The target is the head-tail adaptor protein from Blastochloris: MTAAADLSTRLVIEAPHEVPDGAGGVTRTFVDAGRLWAKLAPLAMDARVIADSSLGVLTHRATVRARAELSTAHRLRLGARRFRIRAVRDAGRFLELLLEEERG

The starting nanobody, numbered sequentially along its chain: EVQLLESGGGLVQPGGSLRLSCAASGRTLSTYVVGWFRQAPGKGREFVATIYWESGTAYYGDSVKGRFTISRDNSKNTAYLQMNSLRAEDTAVYYCAAVTIGKPSLYSEKSYDYWGQGTQVTVSS

A model of the two together, with the target as the first chain:
């Protein structure tokens, strides 16, 4: 069972942001939209093998306090490490986020 | 629900300054983006500025870059638009708007869910 004190990792929330490209289209980037506290844990190897190919290769799970706006459109960052949110699961007072760490 | 109330509009001479306020109520804004739009007579709403509340990351329309500054004061649950070097073409009704983070097209009025009633700014000699 996750307690609030277990949420000890400070992650940056990145949100998608469109910027006009000057040619009638847009460039989509990710921008710093805020912070959250998470319990960040790597996934066991067998859990990674079960991952759906449409979700990519899941590498981590993050547990955060429940909040309505988080979705797979957002990303998370810990320093230089970047994580795509591949799934958001409702866990009562918390959300469980299934993450893929991006390689540069 | 988020409720927004603009204030600070008025009559000002060209070259002058004015600060608009957007007081929010209903909930804290940490997971929101707050923006300013304006509508001159006979025209559509034009994007002015937007700010990610928690991070302070801000963006501006081309017509106001370098002259306007968006900011917020979390303790007062209020966003501000500081308008300097005002010109006649800045005359408009200014609207405050808000939406949760995650909408990518923040320069489009269609992305925003909550709107204030507007405050008139008139720049006249």
């Amino acid at each position: 069972m996750t307690a609030a004190a277990d949420l000890s990792t400070r992650l940056v929330i990145e949100a998608p942001h469109e910027v006009p490209d000057g040619a009638g289209g847009v460039t989509r980037t990710f921008v710093d939209a805020g912070r959250l506290w998470a319990k960040l844990a790597p996934l066991a190897m067998d859990a990674r093998v079960i991952a759906d190919s449409s979700l990519g290769v899941l590498t981590h799970r993050a547990t955060v306090r429940a909040r309505a706006e988080l979705s797979t459109a957002h990303r998370l960052r810990l320093g230089a490490r970047r994580f795509r949110i591949r799934a958001v699961r409702d866990a009562g007072r918390f959300l469980e986020l299934l993450l893929e760490e991006e390689r540069g | 629900e988020v409720q927004l109330l603009e204030s600070g509009g008025g009559l000002v001479q060209p070259g002058g300054s004015l600060r608009l306020s957007c007081a929010a109520s209903g909930r804290t804004l940490s997971t929101y983006v707050v923006g300013w739009f304006r509508q001159a007579p006979g025209k559509g709403r034009e994007f002015v500025a937007t700010i990610y509340w928690e991070s302070g990351t801000a963006y501006y329309g081309d017509s106001v870059k370098g002259r306007f500054t968006i900011s917020r004061d979390n303790s007062k649950n209020t966003a501000y638009l500081q308008m300097n070097s005002l010109r006649a073409e800045d005359t408009a009704v200014y609207y405050c708007a808000a939406v949760t983070i995650g909408k990518p097209s923040l320069y489009s009025e269609k992305s925003y869910d909550y709107w204030g009633q507007g405050t008139q700014v008139t720049v006249s000699s």

Every structure and binding effect here comes from computation, and none has been measured.

The first mutant, Tyr52 to Phe in the binder's CDR2, shows reduced predicted binding. The tyrosine hydrogen-bonds to the target's His17 and rests against Val31 and Ala33. Phenylalanine keeps the ring but lacks the hydroxyl, and it yields no reliable pose, so the polar tip may matter here.

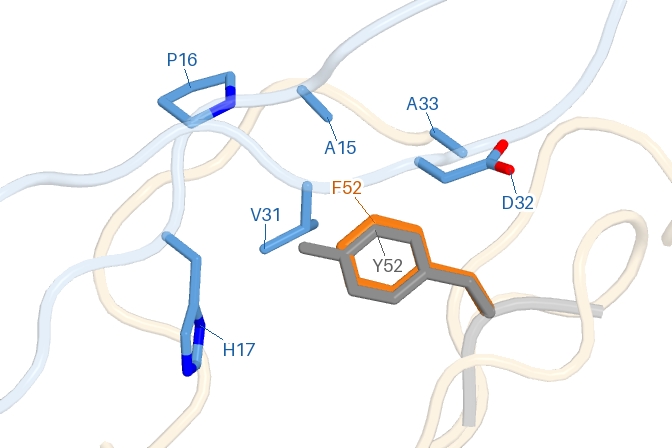
Tyr52 to Phe near target His17, Val31 and Ala33, with the old side chain gray, the new one orange and target residues blue. Here and below, any dashes link polar atoms that lie close in one sampled model; the text goes by what most predictions agree on, which may be fewer bonds.

Against the target, Tyr52 to Trp with Tyr107 to Pro is expected to make a worse binder. Tryptophan brings a bulkier ring to the Val31 and Ala33 surface, while proline removes the CDR3 ring that lay against the target's Glu18 and Pro20. The binder cannot be placed with confidence, and either replacement could be responsible.

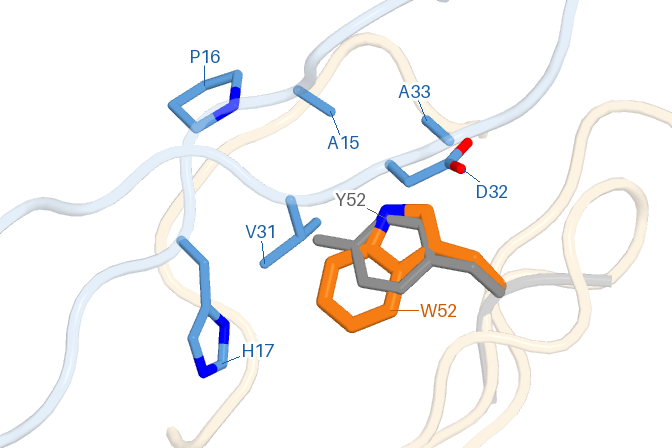
Tyr52 to Trp beside target His17, Val31 and Ala33.

Now Thr31 to Asn with Ser55 to Arg: predicted binding goes down sharply. Thr31, in CDR1, touches the target's Glu69. Ser55, in CDR2, nestles against Asp32 and Ala33 and hydrogen-bonds to the Asp32 backbone. Arginine may be too long for that close approach, though the pose is uncertain and the two replacements cannot be separated.

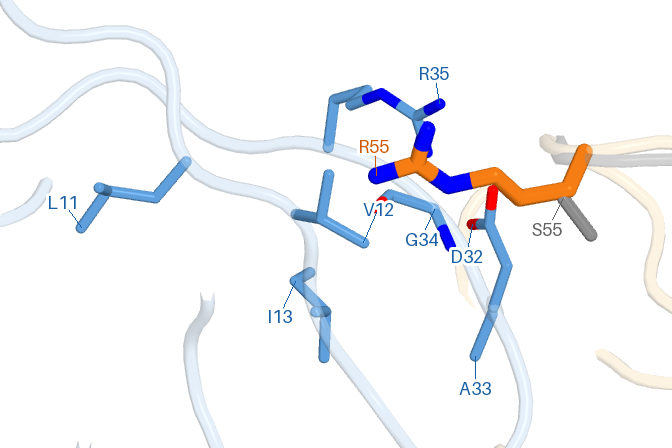
Ser55 to Arg, overlaid on the earlier pose, near target Asp32, Ala33 and Gly34.

The mutant combining Ser55 to Asn and Thr57 to Val shows greatly reduced binding in the model. Both original CDR2 residues hydrogen-bond to the backbone of the target's Asp32. Asparagine changes the reach of one polar group, and valine swaps the other for a methyl. No dependable pose emerges, perhaps because both bonds are disturbed.

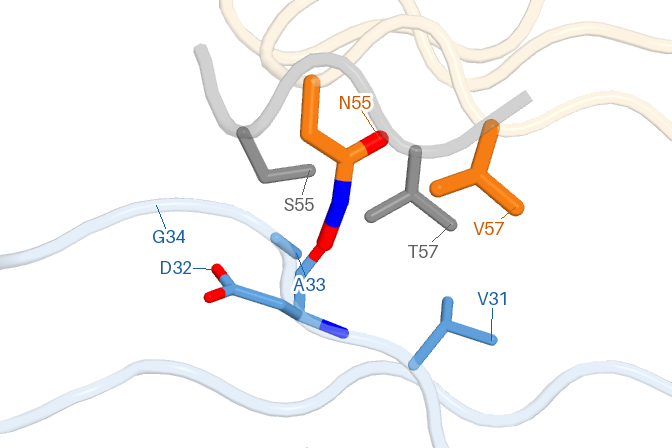
Ser55 to Asn and Thr57 to Val beside target Val31, Asp32 and Ala33.

Ser55 to Ala with Pro104 to Ala makes for a much worse predicted binder. Position 55 loses its hydroxyl. In CDR3, alanine replaces a proline that fits against the target's Pro16, Glu18 and Arg28 and shares a backbone-to-backbone hydrogen bond with Glu18. The pose is unresolved, and this pair alone cannot tell us why.

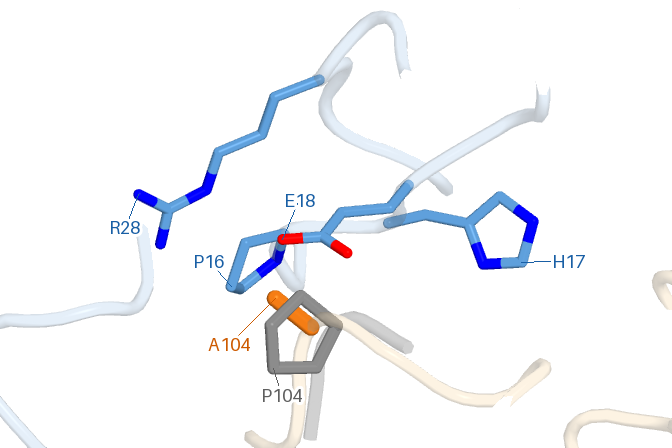
Pro104 to Ala near target Pro16, Glu18 and Arg28.

Consider Glu54 to Asp, in CDR2: computed binding goes up by a large margin. The glutamate forms a salt bridge with the target's Arg10, leans on Gly34 and Arg35, and hydrogen-bonds to the Arg35 backbone. Aspartate, one carbon shorter, keeps only the Gly34 contact and that hydrogen bond. Lost contacts do not explain a gain, but a less flexible side chain may hold the backbone bond more steadily. This becomes the running best.

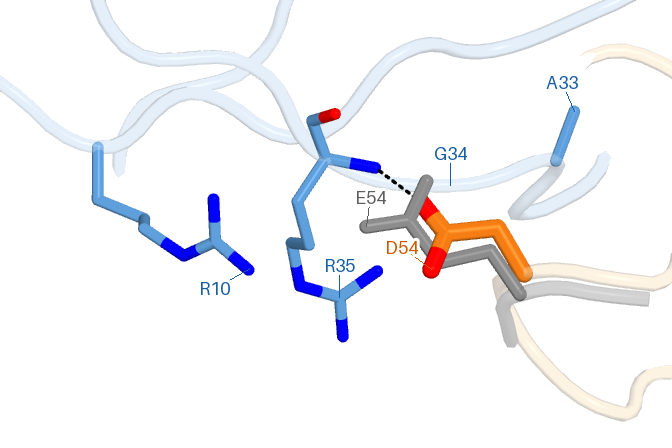
Glu54 to Asp beside target Arg10, Gly34 and Arg35.

The Asp54 to Ala and Pro104 to Ser mutant shows far weaker predicted binding than the running best. Alanine has no carboxylate to offer the target's Arg35 backbone, and serine puts a small polar group where proline met Pro16 and Glu18. With no trustworthy pose, both remain suspects.

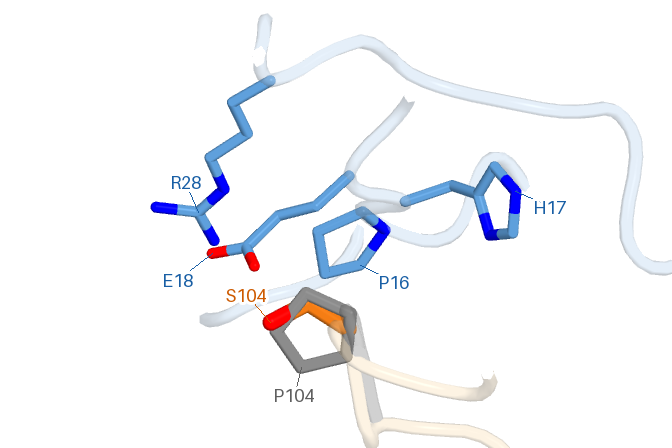
Pro104 to Ser near target Pro16, Glu18 and Arg28.

Against the target, Tyr59 to Arg with Ser105 to Glu is modelled as a much worse binder. In the running best, CDR2's Tyr59 lies against the target's His17, and CDR3's Ser105 hydrogen-bonds to Glu18. The mutant has no settled pose. Losing the ring could hurt, as could bringing one negative charge up to another.

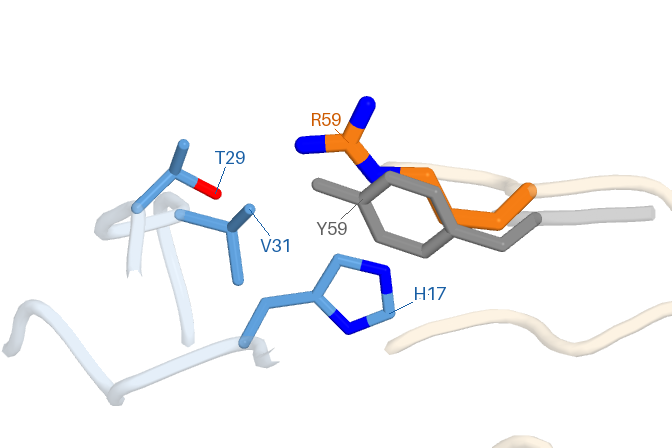
Tyr59 to Arg near target His17, Thr29 and Val31.

Take Pro104 to Asn alone: predicted binding goes down. Asparagine still touches the target's Pro16, but it loses the Glu18 and Arg28 contacts and the backbone hydrogen bond. Neighboring Ser105 also lets go of Glu18. The likely cost is that this stretch of CDR3 no longer lines up with the target's strand.

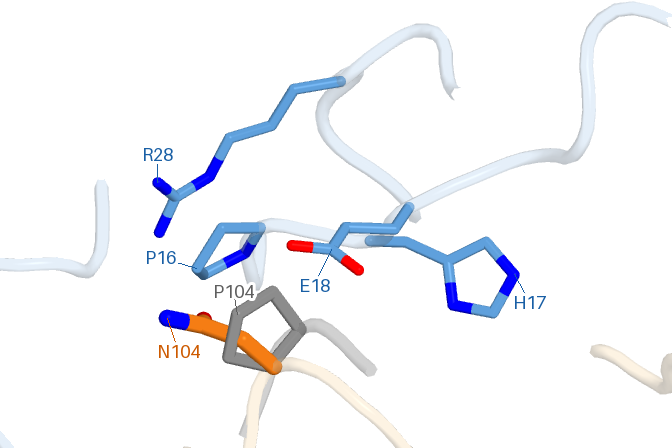
Pro104 to Asn beside target Pro16, Glu18 and Arg28.

The mutant carrying Tyr52 to Glu and Gly102 to Ala shows greatly reduced computed binding. Glutamate puts a charge where a ring covered the target's nonpolar Val31 and Ala33. Alanine adds a methyl where CDR3's glycine just grazed Ala15, Pro16 and His74. The charge seems the likelier problem, but the pose is unreliable and neither replacement is isolated.

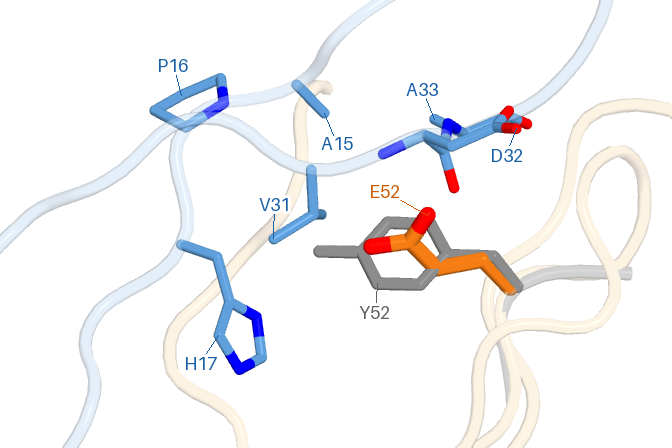
Tyr52 to Glu, overlaid on the earlier pose, near target His17, Val31 and Ala33.

Ile101 to Leu with Pro104 to Phe, both in CDR3, is expected to make a far worse binder. Isoleucine contacts the target's Ala33 and Glu69, and its backbone hydrogen-bonds to His74; leucine merely rests against His74. Phenylalanine keeps Pro16 and the backbone bond to Glu18 but loses proline's other packing. The binder shifts, suggesting that the new shapes together fit the original arrangement poorly.

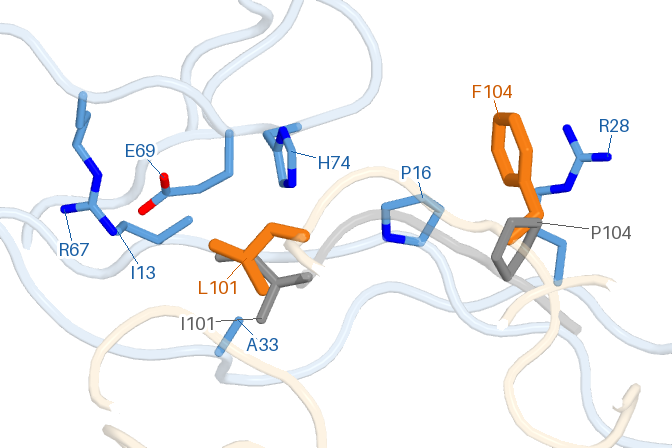
Ile101 to Leu and Pro104 to Phe among target Pro16, Ala33, Glu69 and His74.

Next, Gly102 to Ser with Ser111 to Gly, also in CDR3: predicted binding goes up. Ser102 only brushes the target's Glu69 and His74, and position 111 has no lasting contact before or after. The gain appears elsewhere, as the binder's Tyr107 now packs against His17 and hydrogen-bonds to it. The loop may have settled differently, though we cannot credit either replacement alone. Both join the running best.

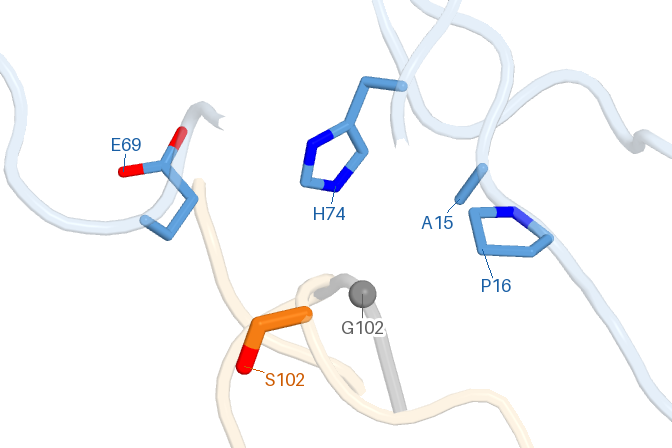
Gly102 to Ser near target Ala15, Pro16, Glu69 and His74.

The Tyr59 to Phe and Lys103 to Ser mutant shows improved predicted binding. Phenylalanine keeps the contact with the target's His17 and adds Val31, a natural partner for a nonpolar ring. Position 103, in CDR3, skims Pro16 either way. The binder's Tyr52 loses its hydrogen bond to His17, so that bond appears dispensable here. The added packing may explain the gain, but the replacements come together, and both are carried forward.

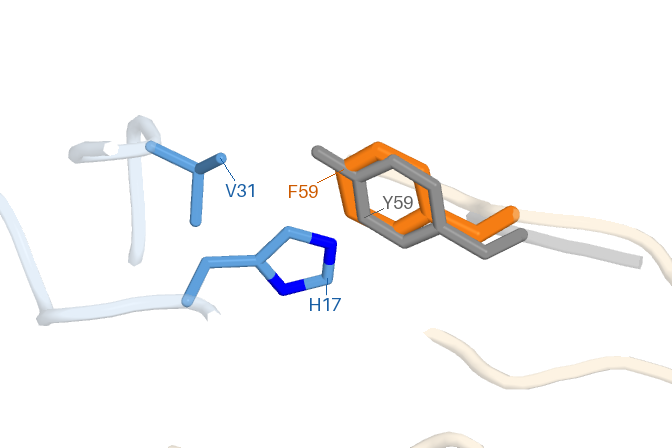
Tyr59 to Phe beside target His17 and Val31.

Against the target, Tyr52 to Arg makes for a much worse predicted binder. In the running best, the tyrosine simply covers the target's Val31 and Ala33. A flexible, charged chain is probably a poor substitute on that nonpolar patch, and no convincing pose is found.

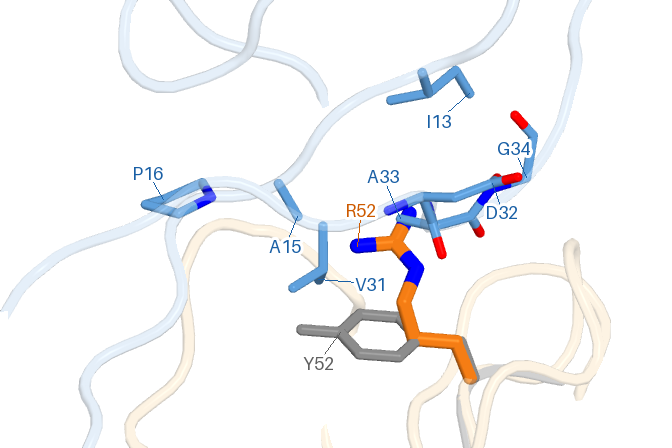
Tyr52 to Arg, overlaid on the earlier pose, near target Ala15, Val31 and Ala33.

With Pro104 to Trp, computed binding stays about where it was. Tryptophan retains the target's Pro16 and Glu18, including the backbone hydrogen bond, and reaches Ala73. The binder's Tyr52 regains its bond to His17, and Tyr107 gains contact with Glu18. These additions bring no clear benefit, so proline stays.

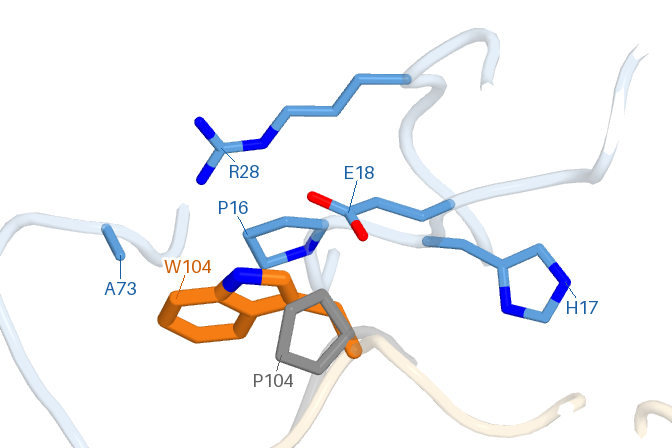
Pro104 to Trp beside target Pro16, Glu18 and Ala73.

The Ser55 to Asn mutant, now on its own, shows greatly reduced binding in the model. Serine's snug fit against the target's Asp32 and Ala33 gives way to an uncertain pose. Asparagine can form hydrogen bonds too, so the site seems to need a hydroxyl at serine's short reach.

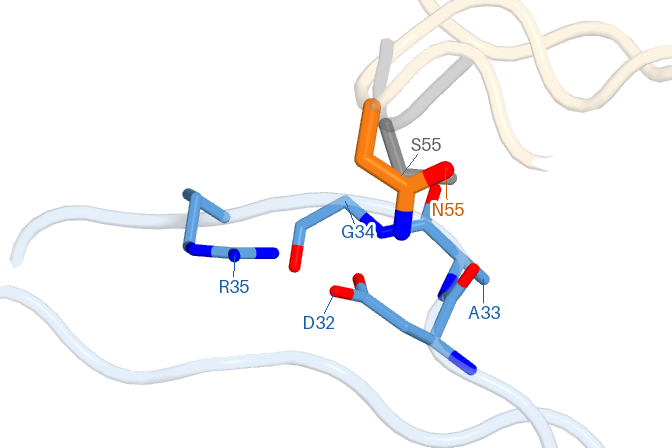
Ser55 to Asn, overlaid on the earlier pose, near target Asp32, Ala33 and Gly34.

Tyr52 to Ile is predicted to make a far worse binder. Isoleucine is nonpolar, like the target's Val31 and Ala33, yet it produces no reliable pose. Since phenylalanine also fell short, the site appears to prefer tyrosine's whole shape, flat ring and hydroxyl together.

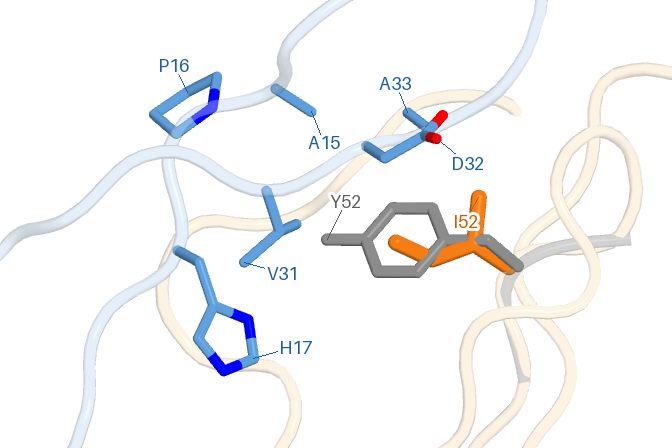
Tyr52 to Ile, overlaid on the earlier pose, near target His17, Val31 and Ala33.

For Pro104 to Ala alone, predicted binding essentially stays put, and the running best is unchanged. Alanine preserves the packing against the target's Pro16 and Glu18 and the backbone hydrogen bond. That points toward Ser55 as the trouble in the earlier double-alanine mutant, although the surrounding sequence has since changed.

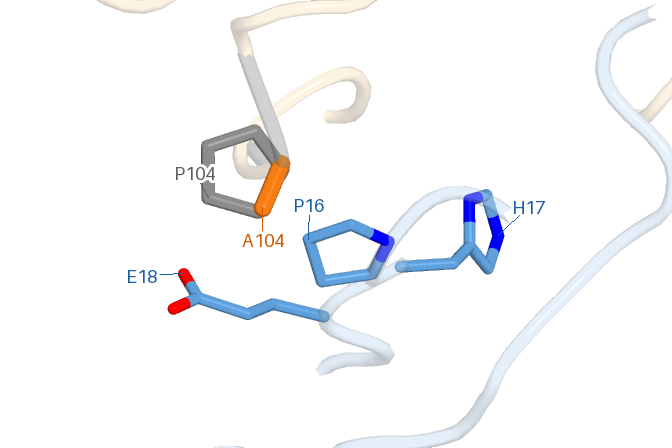
Pro104 to Ala beside target Pro16, His17 and Glu18.

The Thr57 to Val and Phe59 to Gly mutant shows far weaker predicted binding. Valine cannot make threonine's hydrogen bond to the target's Asp32 backbone, and glycine removes the ring covering His17 and Val31. Neither keeps a stable contact, the binder moves, and its Tyr107 loses the bond to His17. Removing two CDR2 supports at once probably unseats it.

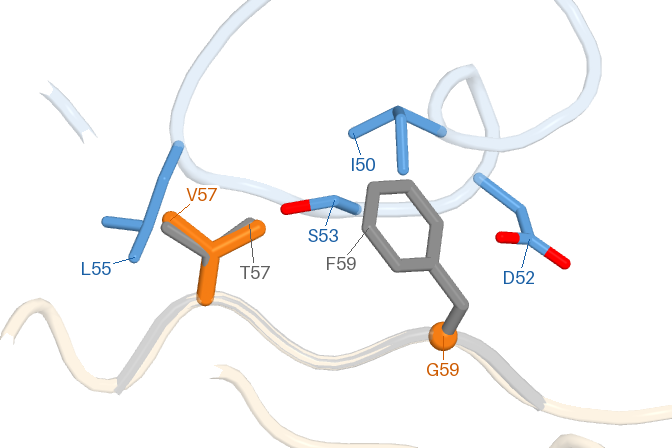
Thr57 to Val and Phe59 to Gly, with the old binder overlaid on the new pose, near target Ile50, Asp52, Ser53 and Leu55.

The best design overall carries Glu54 to Asp, Tyr59 to Phe, Gly102 to Ser, Lys103 to Ser and Ser111 to Gly. It is predicted to bind far better than the start, with a confidently modelled interface.

Its sequence is: EVQLLESGGGLVQPGGSLRLSCAASGRTLSTYVVGWFRQAPGKGREFVATIYWDSGTAFYGDSVKGRFTISRDNSKNTAYLQMNSLRAEDTAVYYCAAVTISSPSLYSEKGYDYWGQGTQVTVSS

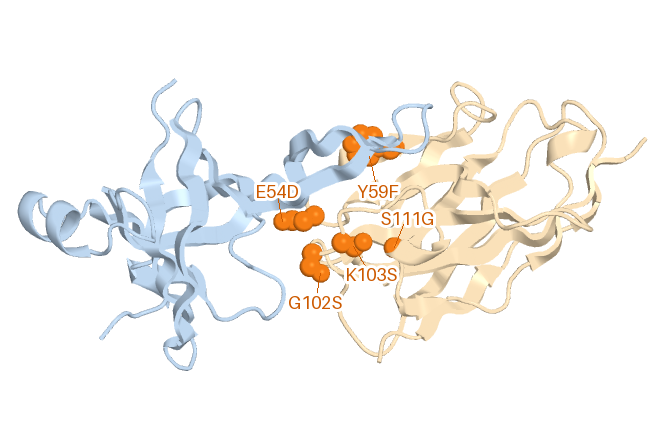
The final complex, with the target pale blue, the binder pale orange and side chains that differ from the start as orange spheres.

So what does this target want? The predictions favor short polar side chains in CDR2 that reach its backbone: the binder's Asp54 for Arg35, and Ser55 and Thr57 for Asp32. They favor aromatic rings around the target's His17, Val31 and Ala33, with tyrosine at binder positions 52 and 107 and phenylalanine at 59.

The binder's Thr31, Thr100 and Ile101 meet the target's Glu69, and the Ile101 backbone bonds to His74, though none is tested alone. Binder positions 104 and 105 hold the target's Glu18. Proline, alanine and tryptophan all serve at 104, where keeping both the packing and the backbone bond seems more important than size.

The predictions argue against replacing Tyr52, enlarging Ser55, putting asparagine at 104, or stripping the hydroxyl at 57 and the ring at 59 together. They also caution against chasing contacts for their own sake, since the one large computed gain comes from a shorter side chain that gives up a salt bridge.